The target is a polymerase nucleotidyl transferase domain-containing protein from Mitsuaria sp. 7, possibly just one domain: MAWKVFRHAYAQPGRRSALIAELERLIDVLAPVAVVESLLVGGSFLDGRVRAPKDIDCGVFYRAVAGDAAPSGGLAAALGEAVRVARPRGVDARLVPVDAGAEVLIRMSAFLTNLYLAERPAAAGAGRGLLLVSMTREG

The starting design is a 64-residue minibinder: MKFDFDKLKEAKKKQLDELLNALTRPDAADEEFELTFDGKKKKTKPSDSDFWVILSAIANAVLK

A model of the two together, with the target as the first chain:
Amino acid sequence: MAWKVFRHAYAQPGRRSALIAELERLIDVLAPVAVVESLLVGGSFLDGRVRAPKDIDCGVFYRAVAGDAAPSGGLAAALGEAVRVARPRGVDARLVPVDAGAEVLIRMSAFLTNLYLAERPAAAGAGRGLLLVSMTREG
Amino acid sequence: MKFDFDKLKEAKKKQLDELLNALTRPDAADEEFELTFDGKKKKTKPSDSDFWVILSAIANAVLK
């Protein structure tokens, strides 16, 4: 699903549109150091029976902005600060680098898939599955 | 142990491999790991976003 389509599907004023605005803020804060390529949305945000989810759970798949001049510690600090600030705003982001090799990407994304599918036990009736949102649909 | 640039990078690589191997177990989501990055220790778990910040940082350090 394209980012524009995702925002439109939840454009109705309320908790979900507010959470998407905070997620967009996180993406904008990351942009100088990390280009977000896609999002894996899970949890109660996708559950139509939940009227006002507390947060939006998402895997954030990013590519680091190229630069041999920046030490890894600078990127890690910027990523950590962005995620830390977003959490009390309702964005529970789990970062996945898409440019650290195929094994990293495969193992981290597979685990997130299982984590999000497992977070809503059947007894709660909350199993909405997953939604992959693409930021790169403009081309 | 002598000073060795290759040993430092190998240690980060080993830490990454151990964390990635732990992620093959679905029950690891609530398992606490003691992660070391930038000389600091932190206990965190895969259900927490802090784990992913640190894991991403380790992966980037090994890539570079």
């Amino acid at each position: 699903m394209a980012w524009k389509v995702f925002r439109h599907a939840y454009a109705q004023p309320g908790r979900r549109s507010a959470l998407i605005a905070e997620l967009e803020r996180l993406i904008d804060v990351l942009a100088p150091v990390a280009v977000v390529e896609s999002l894996l949305v899970g949890g109660s945000f996708l559950d139509g029976r939940v009227r006002a989810p507390k947060d939006i759970d998402c895997g954030v798949f990013y590519r680091a902005v190229a630069g041999d001049a920046a030490p890894s510690g600078g990127l890690a600090a910027a990523l950590g600060e962005a995620v830390r600030v977003a959490r009390p705003r309702g964005v529970d982001a789990r970062l996945v680098p898409v440019d650290a090799g195929a094994e990293v990407l495969i193992r981290m994304s597979a685990f997130l898939t299982n984590l999000y599918l497992a977070e809503r036990p059947a007894a709660a009736g909350a199993g909405r599955g997953l939604l992959l949102v693409s930021m790169t649909r403009e081309g | 142990m002598k000073f060795d640039f290759d040993k430092l990078k190998e240690a980060k690589k080993k830490q990454l491999d151990e964390l990635l191997n732990a992620l093959t177990r679905p029950d690891a989501a609530d398992e606490e790991f003691e992660l070391t990055f930038d000389g600091k220790k932190k206990k965190t778990k895969p259900s927490d976003s802090d784990f992913w910040v640190i894991l991403s940082a380790i992966a980037n350090a090994v890539l570079k």

The site combines a helical stretch around target Ala76 to Arg87, a strand carrying Arg94 and Leu95, neighbouring Tyr62, and a helix carrying Val104, Met108 and Phe111. The binder meets it mainly through helix 3, with further contacts from helix 1 and elsewhere.

Every structure and binding outcome here is computed rather than measured. Each variant carries mutations in the binder and is compared with the parent, the best design up to that point.

## Positions 52, 57 and 59

After p.Trp52Phe/p.Ala57Val/p.Ala59Val, does predicted binding go down? Yes, it does. In helix 3, Phe52 keeps most of tryptophan's neighbours but trades target Val96 for Leu95. Val57 settles against target Ala76, and Val59 against Ala100 and Val104, which the alanines only grazed. Binder Ala28 and Leu63 lose contacts while others form, so no single cause stands out.

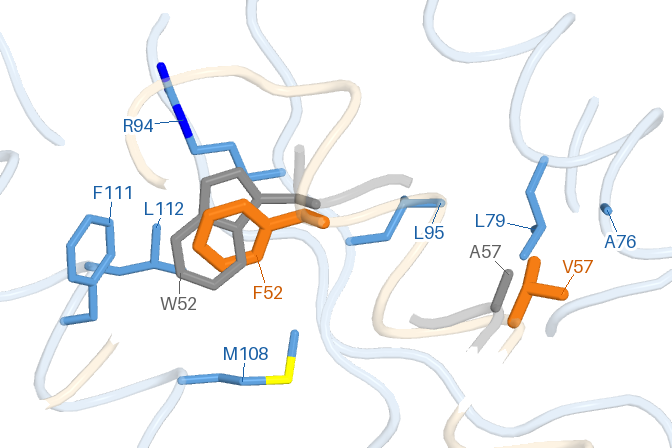
p.Trp52Phe and p.Ala57Val near target Ala76, Leu95, Met108 and Phe111, with old side chains gray, new ones orange and target residues blue. Throughout, dashed lines are the polar contacts of just the one model drawn; the description keeps to bonds found in a majority of the models.

## Positions 16, 23 and 57

What does p.Leu16Trp/p.Leu23Met/p.Ala57Trp do to predicted affinity? It reduces it, and the model cannot place the binder reliably. In the parent, Leu23 of helix 1 rests on target Phe111, while Leu16 and Ala57 only brush Val104 and Ala76. The tryptophans may be too bulky, but their effects cannot be separated from the methionine's.

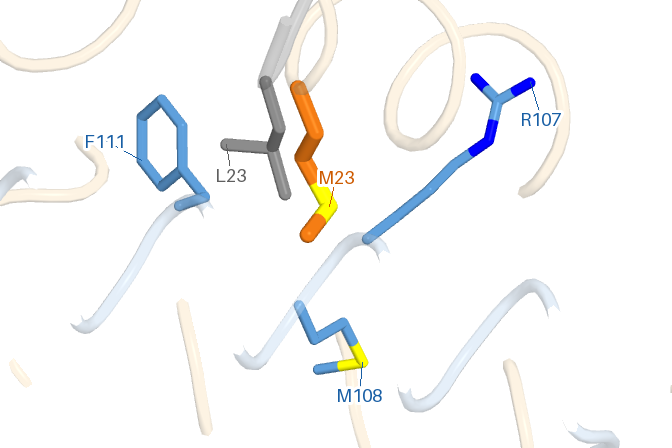
p.Leu23Met near target Arg107, Met108 and Phe111.

## Positions 29, 46 and 57

Is predicted binding preserved in the p.Ala29Trp/p.Pro46Trp/p.Ala57Tyr variant? No, it is greatly reduced, and no dependable complex emerges. Large aromatics replace a loop proline lying against target Phe111 and two alanines with only glancing contacts. Crowding or a reshaped loop could be responsible.

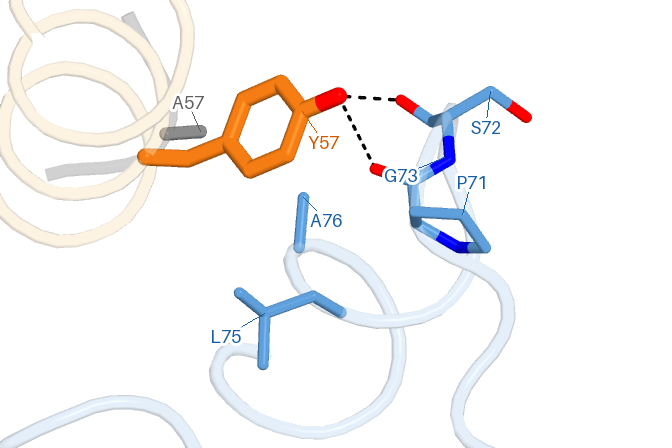
p.Ala57Tyr near target Pro71, Leu75 and Ala76.

## Position 49

After p.Ser49Glu, does predicted binding go down? No, it stays about level. The helix 3 serine hydrogen-bonds to target Arg87. Glutamate forms salt bridges with Arg87 and Arg94 and lies against Val83, Asp92 and Ala93. Repulsion from the similarly charged Asp92 may offset those gains, and the parent is kept.

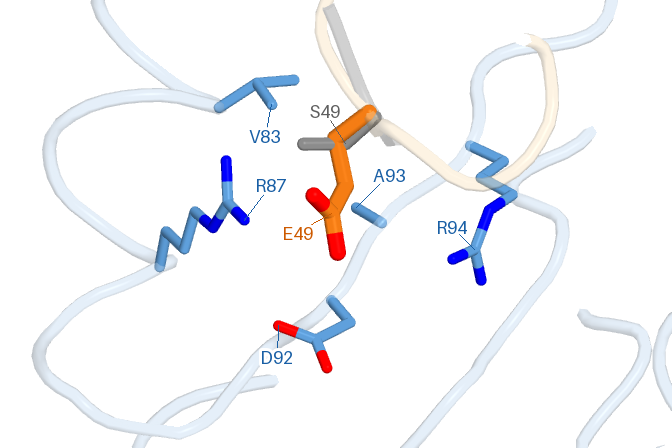
p.Ser49Glu among target Val83, Arg87, Asp92 and Arg94.

## Position 23

What does p.Leu23Arg do to predicted affinity? It reduces it sharply, leaving the binder's placement uncertain. Leucine offers target Phe111 a compact hydrophobic surface. A long, charged side chain probably suits that ring poorly, especially with target Arg107 nearby.

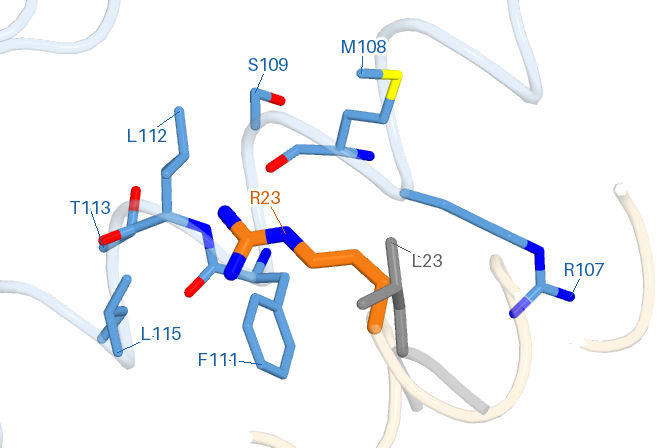
p.Leu23Arg laid onto the parent's pose, near target Arg107, Met108 and Phe111.

## Position 56

Is predicted binding preserved in the p.Ser56Arg variant? No, it falls steeply, with no trustworthy binding geometry. The helix 3 serine nestles against target Tyr62 and Pro97 and hydrogen-bonds to the Leu95 backbone. Arginine is probably much too large for this space.

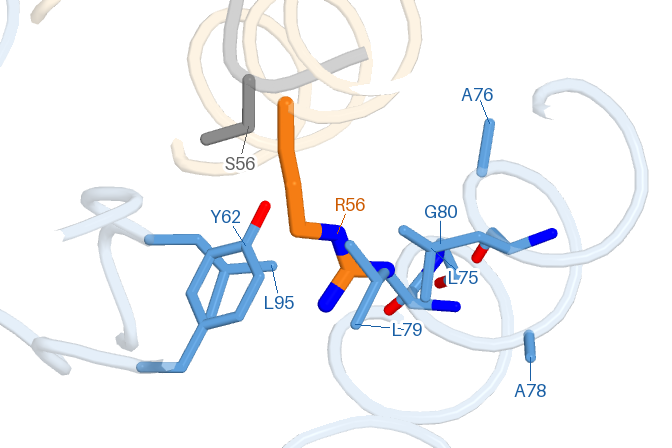
p.Ser56Arg laid onto the parent's pose, near target Tyr62, Leu79 and Leu95.

## Position 59

After p.Ala59Tyr, does predicted binding go down? Yes, and the modelled arrangement becomes unreliable. The helix 3 alanine only skims target Pro97, Ala100 and Val104. Light contact need not mean spare room, and a tyrosine ring may hold the helix away from the surface.

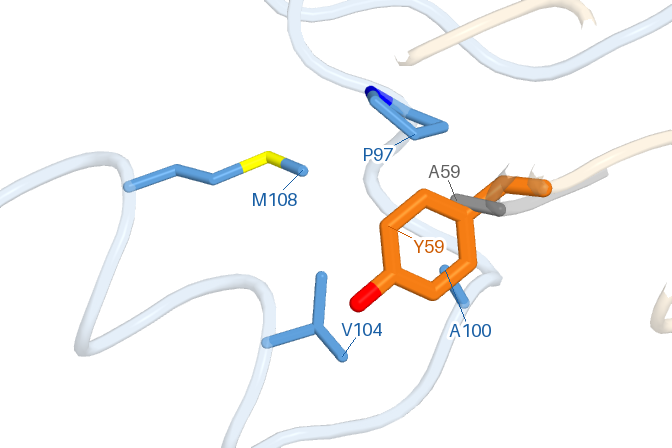
p.Ala59Tyr near target Pro97, Ala100 and Val104.

## Positions 50, 52 and 63

What does p.Asp50Glu/p.Trp52Glu/p.Leu63Lys do to predicted affinity? It reduces it greatly, and no convincing complex forms. In the parent, Asp50 has no steady partner and Leu63 touches target Ala100, whereas Trp52 spans Arg94, Val96, Met108, Phe111 and Leu112. Putting a charge into that largely hydrophobic pocket is the likeliest cause, though it is not tested alone.

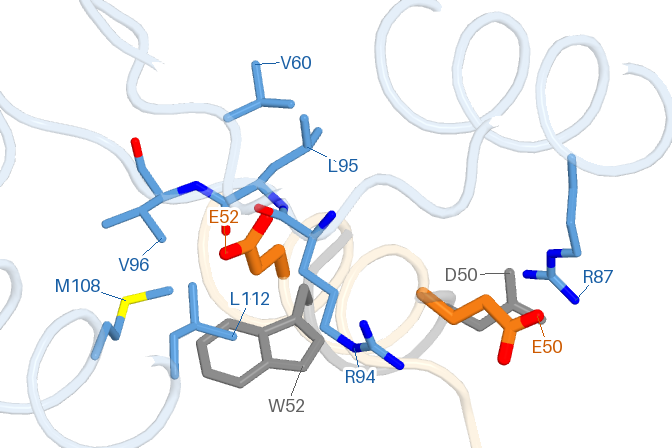
p.Trp52Glu and p.Asp50Glu laid onto the parent's pose, near target Arg87, Arg94, Val96 and Met108.

## Position 56 again

Is predicted binding preserved in the p.Ser56Thr variant? No, it is reduced. Threonine touches target Leu95 and Pro97 but lacks serine's backbone hydrogen bond and its contact with Tyr62. Binder Trp52 also loses target Val96. Even an extra methyl group seems enough to disturb the fit.

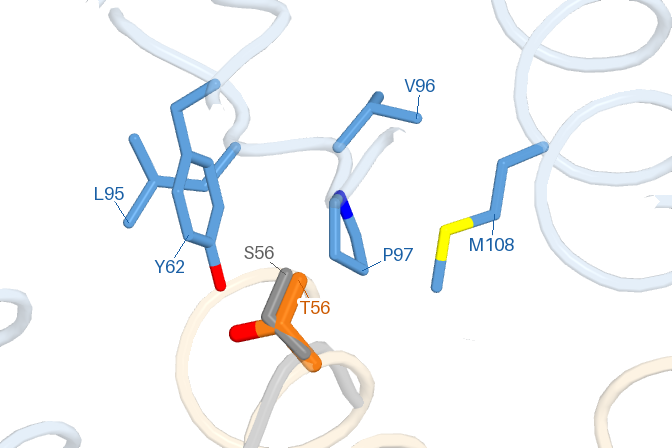
p.Ser56Thr among target Tyr62, Leu95, Val96 and Pro97.

## Position 57

After p.Ala57Leu, does predicted binding go down? No, it goes up instead, and this variant becomes the parent. Where alanine scarcely reaches target Ala76, leucine lies against Leu75, Ala76 and Leu79, probably covering a hydrophobic patch left open before. Valine, tryptophan and tyrosine appear here only alongside other mutations, so their own merits remain unknown.

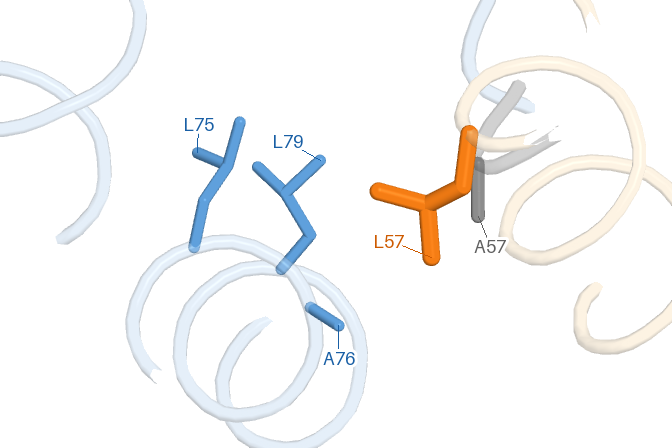
p.Ala57Leu against target Leu75, Ala76 and Leu79.

## Position 37

What does p.Phe37Leu do to predicted affinity? It leaves it about the same, and the parent stays. In this parent, the strand residue Phe37 only brushes target Ala76, and leucine makes no lasting contact. There seems to be little to lose here.

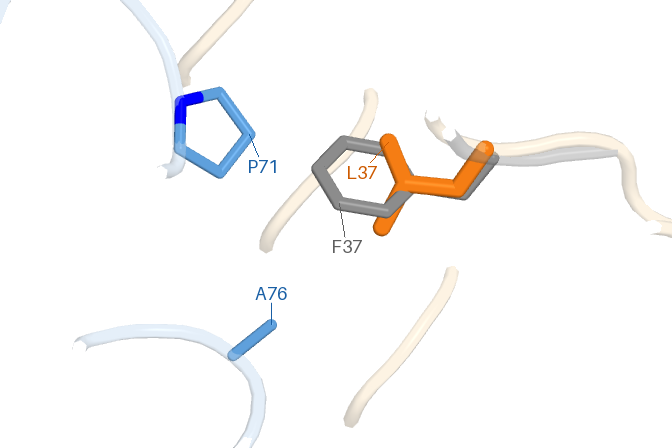
p.Phe37Leu near target Pro71 and Ala76.

## Positions 46, 53 and 59

Is predicted binding preserved in the p.Pro46Tyr/p.Val53Ser/p.Ala59Val variant? No, it drops sharply, and the binder finds no reliable position. Serine removes the hydrophobic side chain that helix 3 sets against target Leu79 and Val83. Meanwhile Pro46, on target Phe111, and Ala59, on Val104, both grow. Any of these changes could contribute.

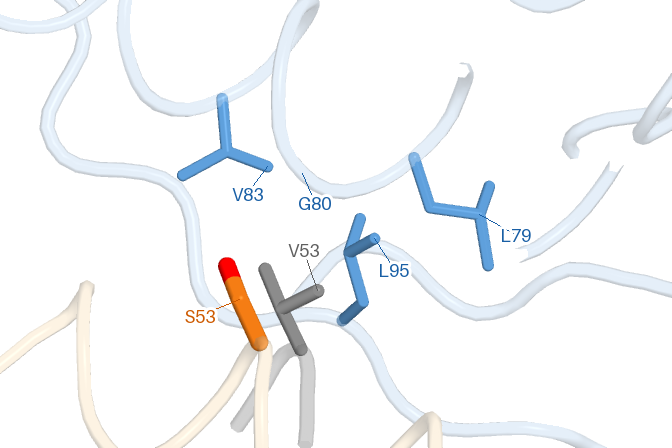
p.Val53Ser near target Leu79, Gly80 and Val83.

## Positions 49, 60 and 63

After p.Ser49Glu/p.Asn60His/p.Leu63Lys, does predicted binding go down? No, it rises greatly, and all three mutations pass into the new parent. Ser49 makes only faint contacts in the outgoing parent, whereas Glu49 forms a salt bridge with target Arg87 and lies against Val83, Ala93 and the like-charged Asp92. His60 keeps asparagine's hydrogen bond to target Tyr62 and adds ring contacts with Tyr62 and Pro97. Lys63 touches target Ala100, as leucine does.

Binder Ser56 switches its hydrogen bond from target Tyr62 back to the Leu95 backbone. Less favourably, binder Leu57 loses target Leu79, and binder Asp17 approaches the similarly charged target Glu103. Since p.Ser49Glu alone changes little in the starting design, His60 or the combination may explain the gain, but no variant isolates the cause.

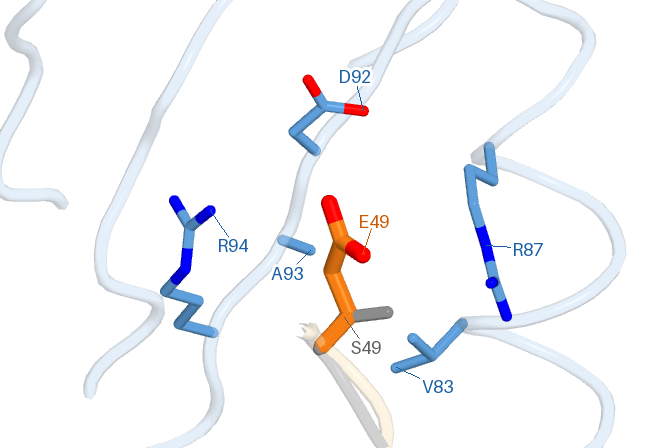
p.Ser49Glu among target Val83, Arg87, Asp92 and Ala93.

## Positions 23, 25 and 56

What does p.Leu23Val/p.Arg25Met/p.Ser56Val do to predicted affinity? It reduces it severely, with no dependable placement. The mutations shorten Leu23 at target Phe111, replace a loop arginine that grazes the same ring, and remove the hydroxyl of Ser56. Valine is branched like threonine and cannot supply the side-chain hydrogen bond to target Leu95, making position 56 a plausible contributor.

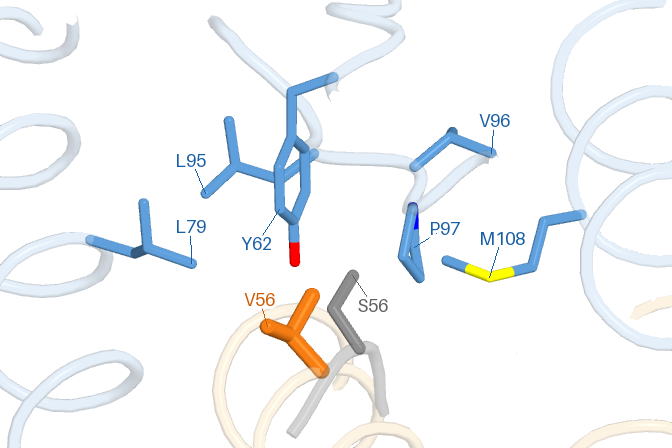
p.Ser56Val near target Tyr62, Leu95 and Pro97.

## Positions 29, 47 and 52

Is predicted binding preserved in the p.Ala29Ile/p.Ser47Asp/p.Trp52Ser variant? No, it is greatly reduced. Ile29 remains peripheral, and loop residue Asp47 keeps the backbone hydrogen bond to target Arg94 while adding a salt bridge. Ser52 hydrogen-bonds to the target's Leu95 backbone but gives up Val96, Met108, Phe111 and Leu112. Binder Ser56 loses its own bond to Leu95, and Glu49 loses some packing. The new polar contacts probably cannot make up for the vacated pocket.

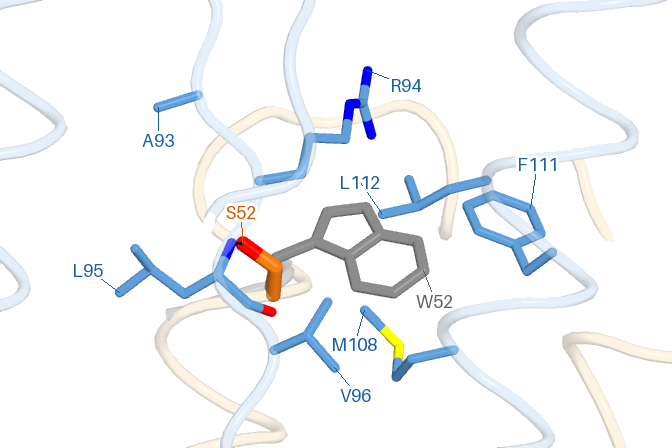
p.Trp52Ser among target Leu95, Val96, Met108, Phe111 and Leu112.

## Positions 21, 49 and 59

After p.Asn21Val/p.Glu49Ile/p.Ala59Gly, does predicted binding go down? Yes, steeply, and the complex is no longer modelled with confidence. Asn21 in helix 1 only skims target Arg107. Isoleucine cannot keep Glu49's salt bridge with target Arg87, while glycine removes the methyl resting on target Val104 and may loosen helix 3. The loss could be shared.

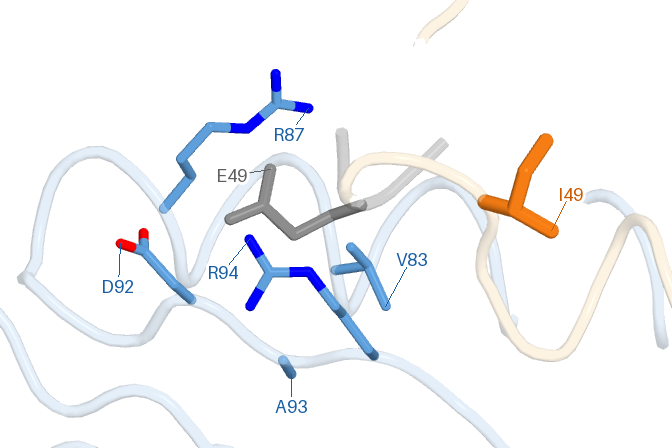
p.Glu49Ile laid onto the parent's pose, near target Val83, Arg87 and Asp92.

## What the target asks of a binder

The best design carries p.Ser49Glu/p.Ala57Leu/p.Asn60His/p.Leu63Lys. It has a confidently modelled interface and is predicted to bind far better than the start.

Its sequence is: MKFDFDKLKEAKKKQLDELLNALTRPDAADEEFELTFDGKKKKTKPSDEDFWVILSLIAHAVKK

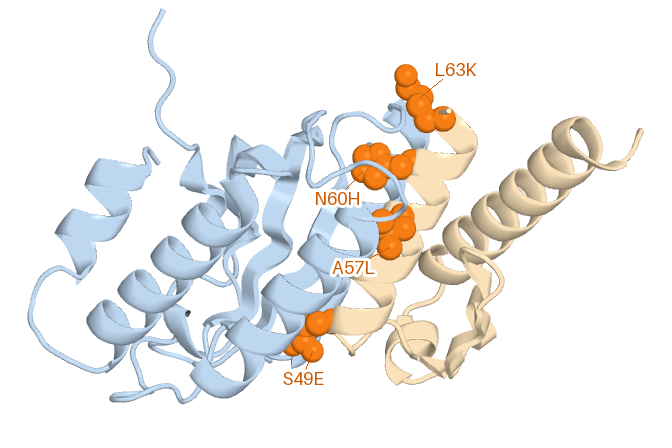
The final complex, with the target pale blue, the binder pale orange and side chains that differ from the start as orange spheres.

The predictions favour an interface carried by binder helix 3. Trp52 fills the pocket around target Val96, Met108, Phe111 and Leu112, while Val53 and Leu57 supply aliphatic side chains to the surface from Leu75 to Val83. Leu57 is the only gain traced to a single mutation. Outside that helix, binder Leu20 rests on target Val104 and Arg107, and Leu23 and Pro46 cover Phe111.

Small residues are favoured where the fit appears close: serine at binder position 56, bonding to the target's Leu95 backbone, and alanine at 59. Glu49 and Asp50 pair with target Arg87, and His60 lies against target Tyr62 and Pro97. Glu49, His60 and Lys63 are supported as a group.

The predictions argue against enlarging Ser56, putting a ring at 59 or introducing a positive charge at 23. Replacing Trp52 also fares poorly, though always in company with other mutations. An added salt bridge is no guarantee of better predicted binding, particularly if it comes with a nearby like charge or lost hydrophobic contact.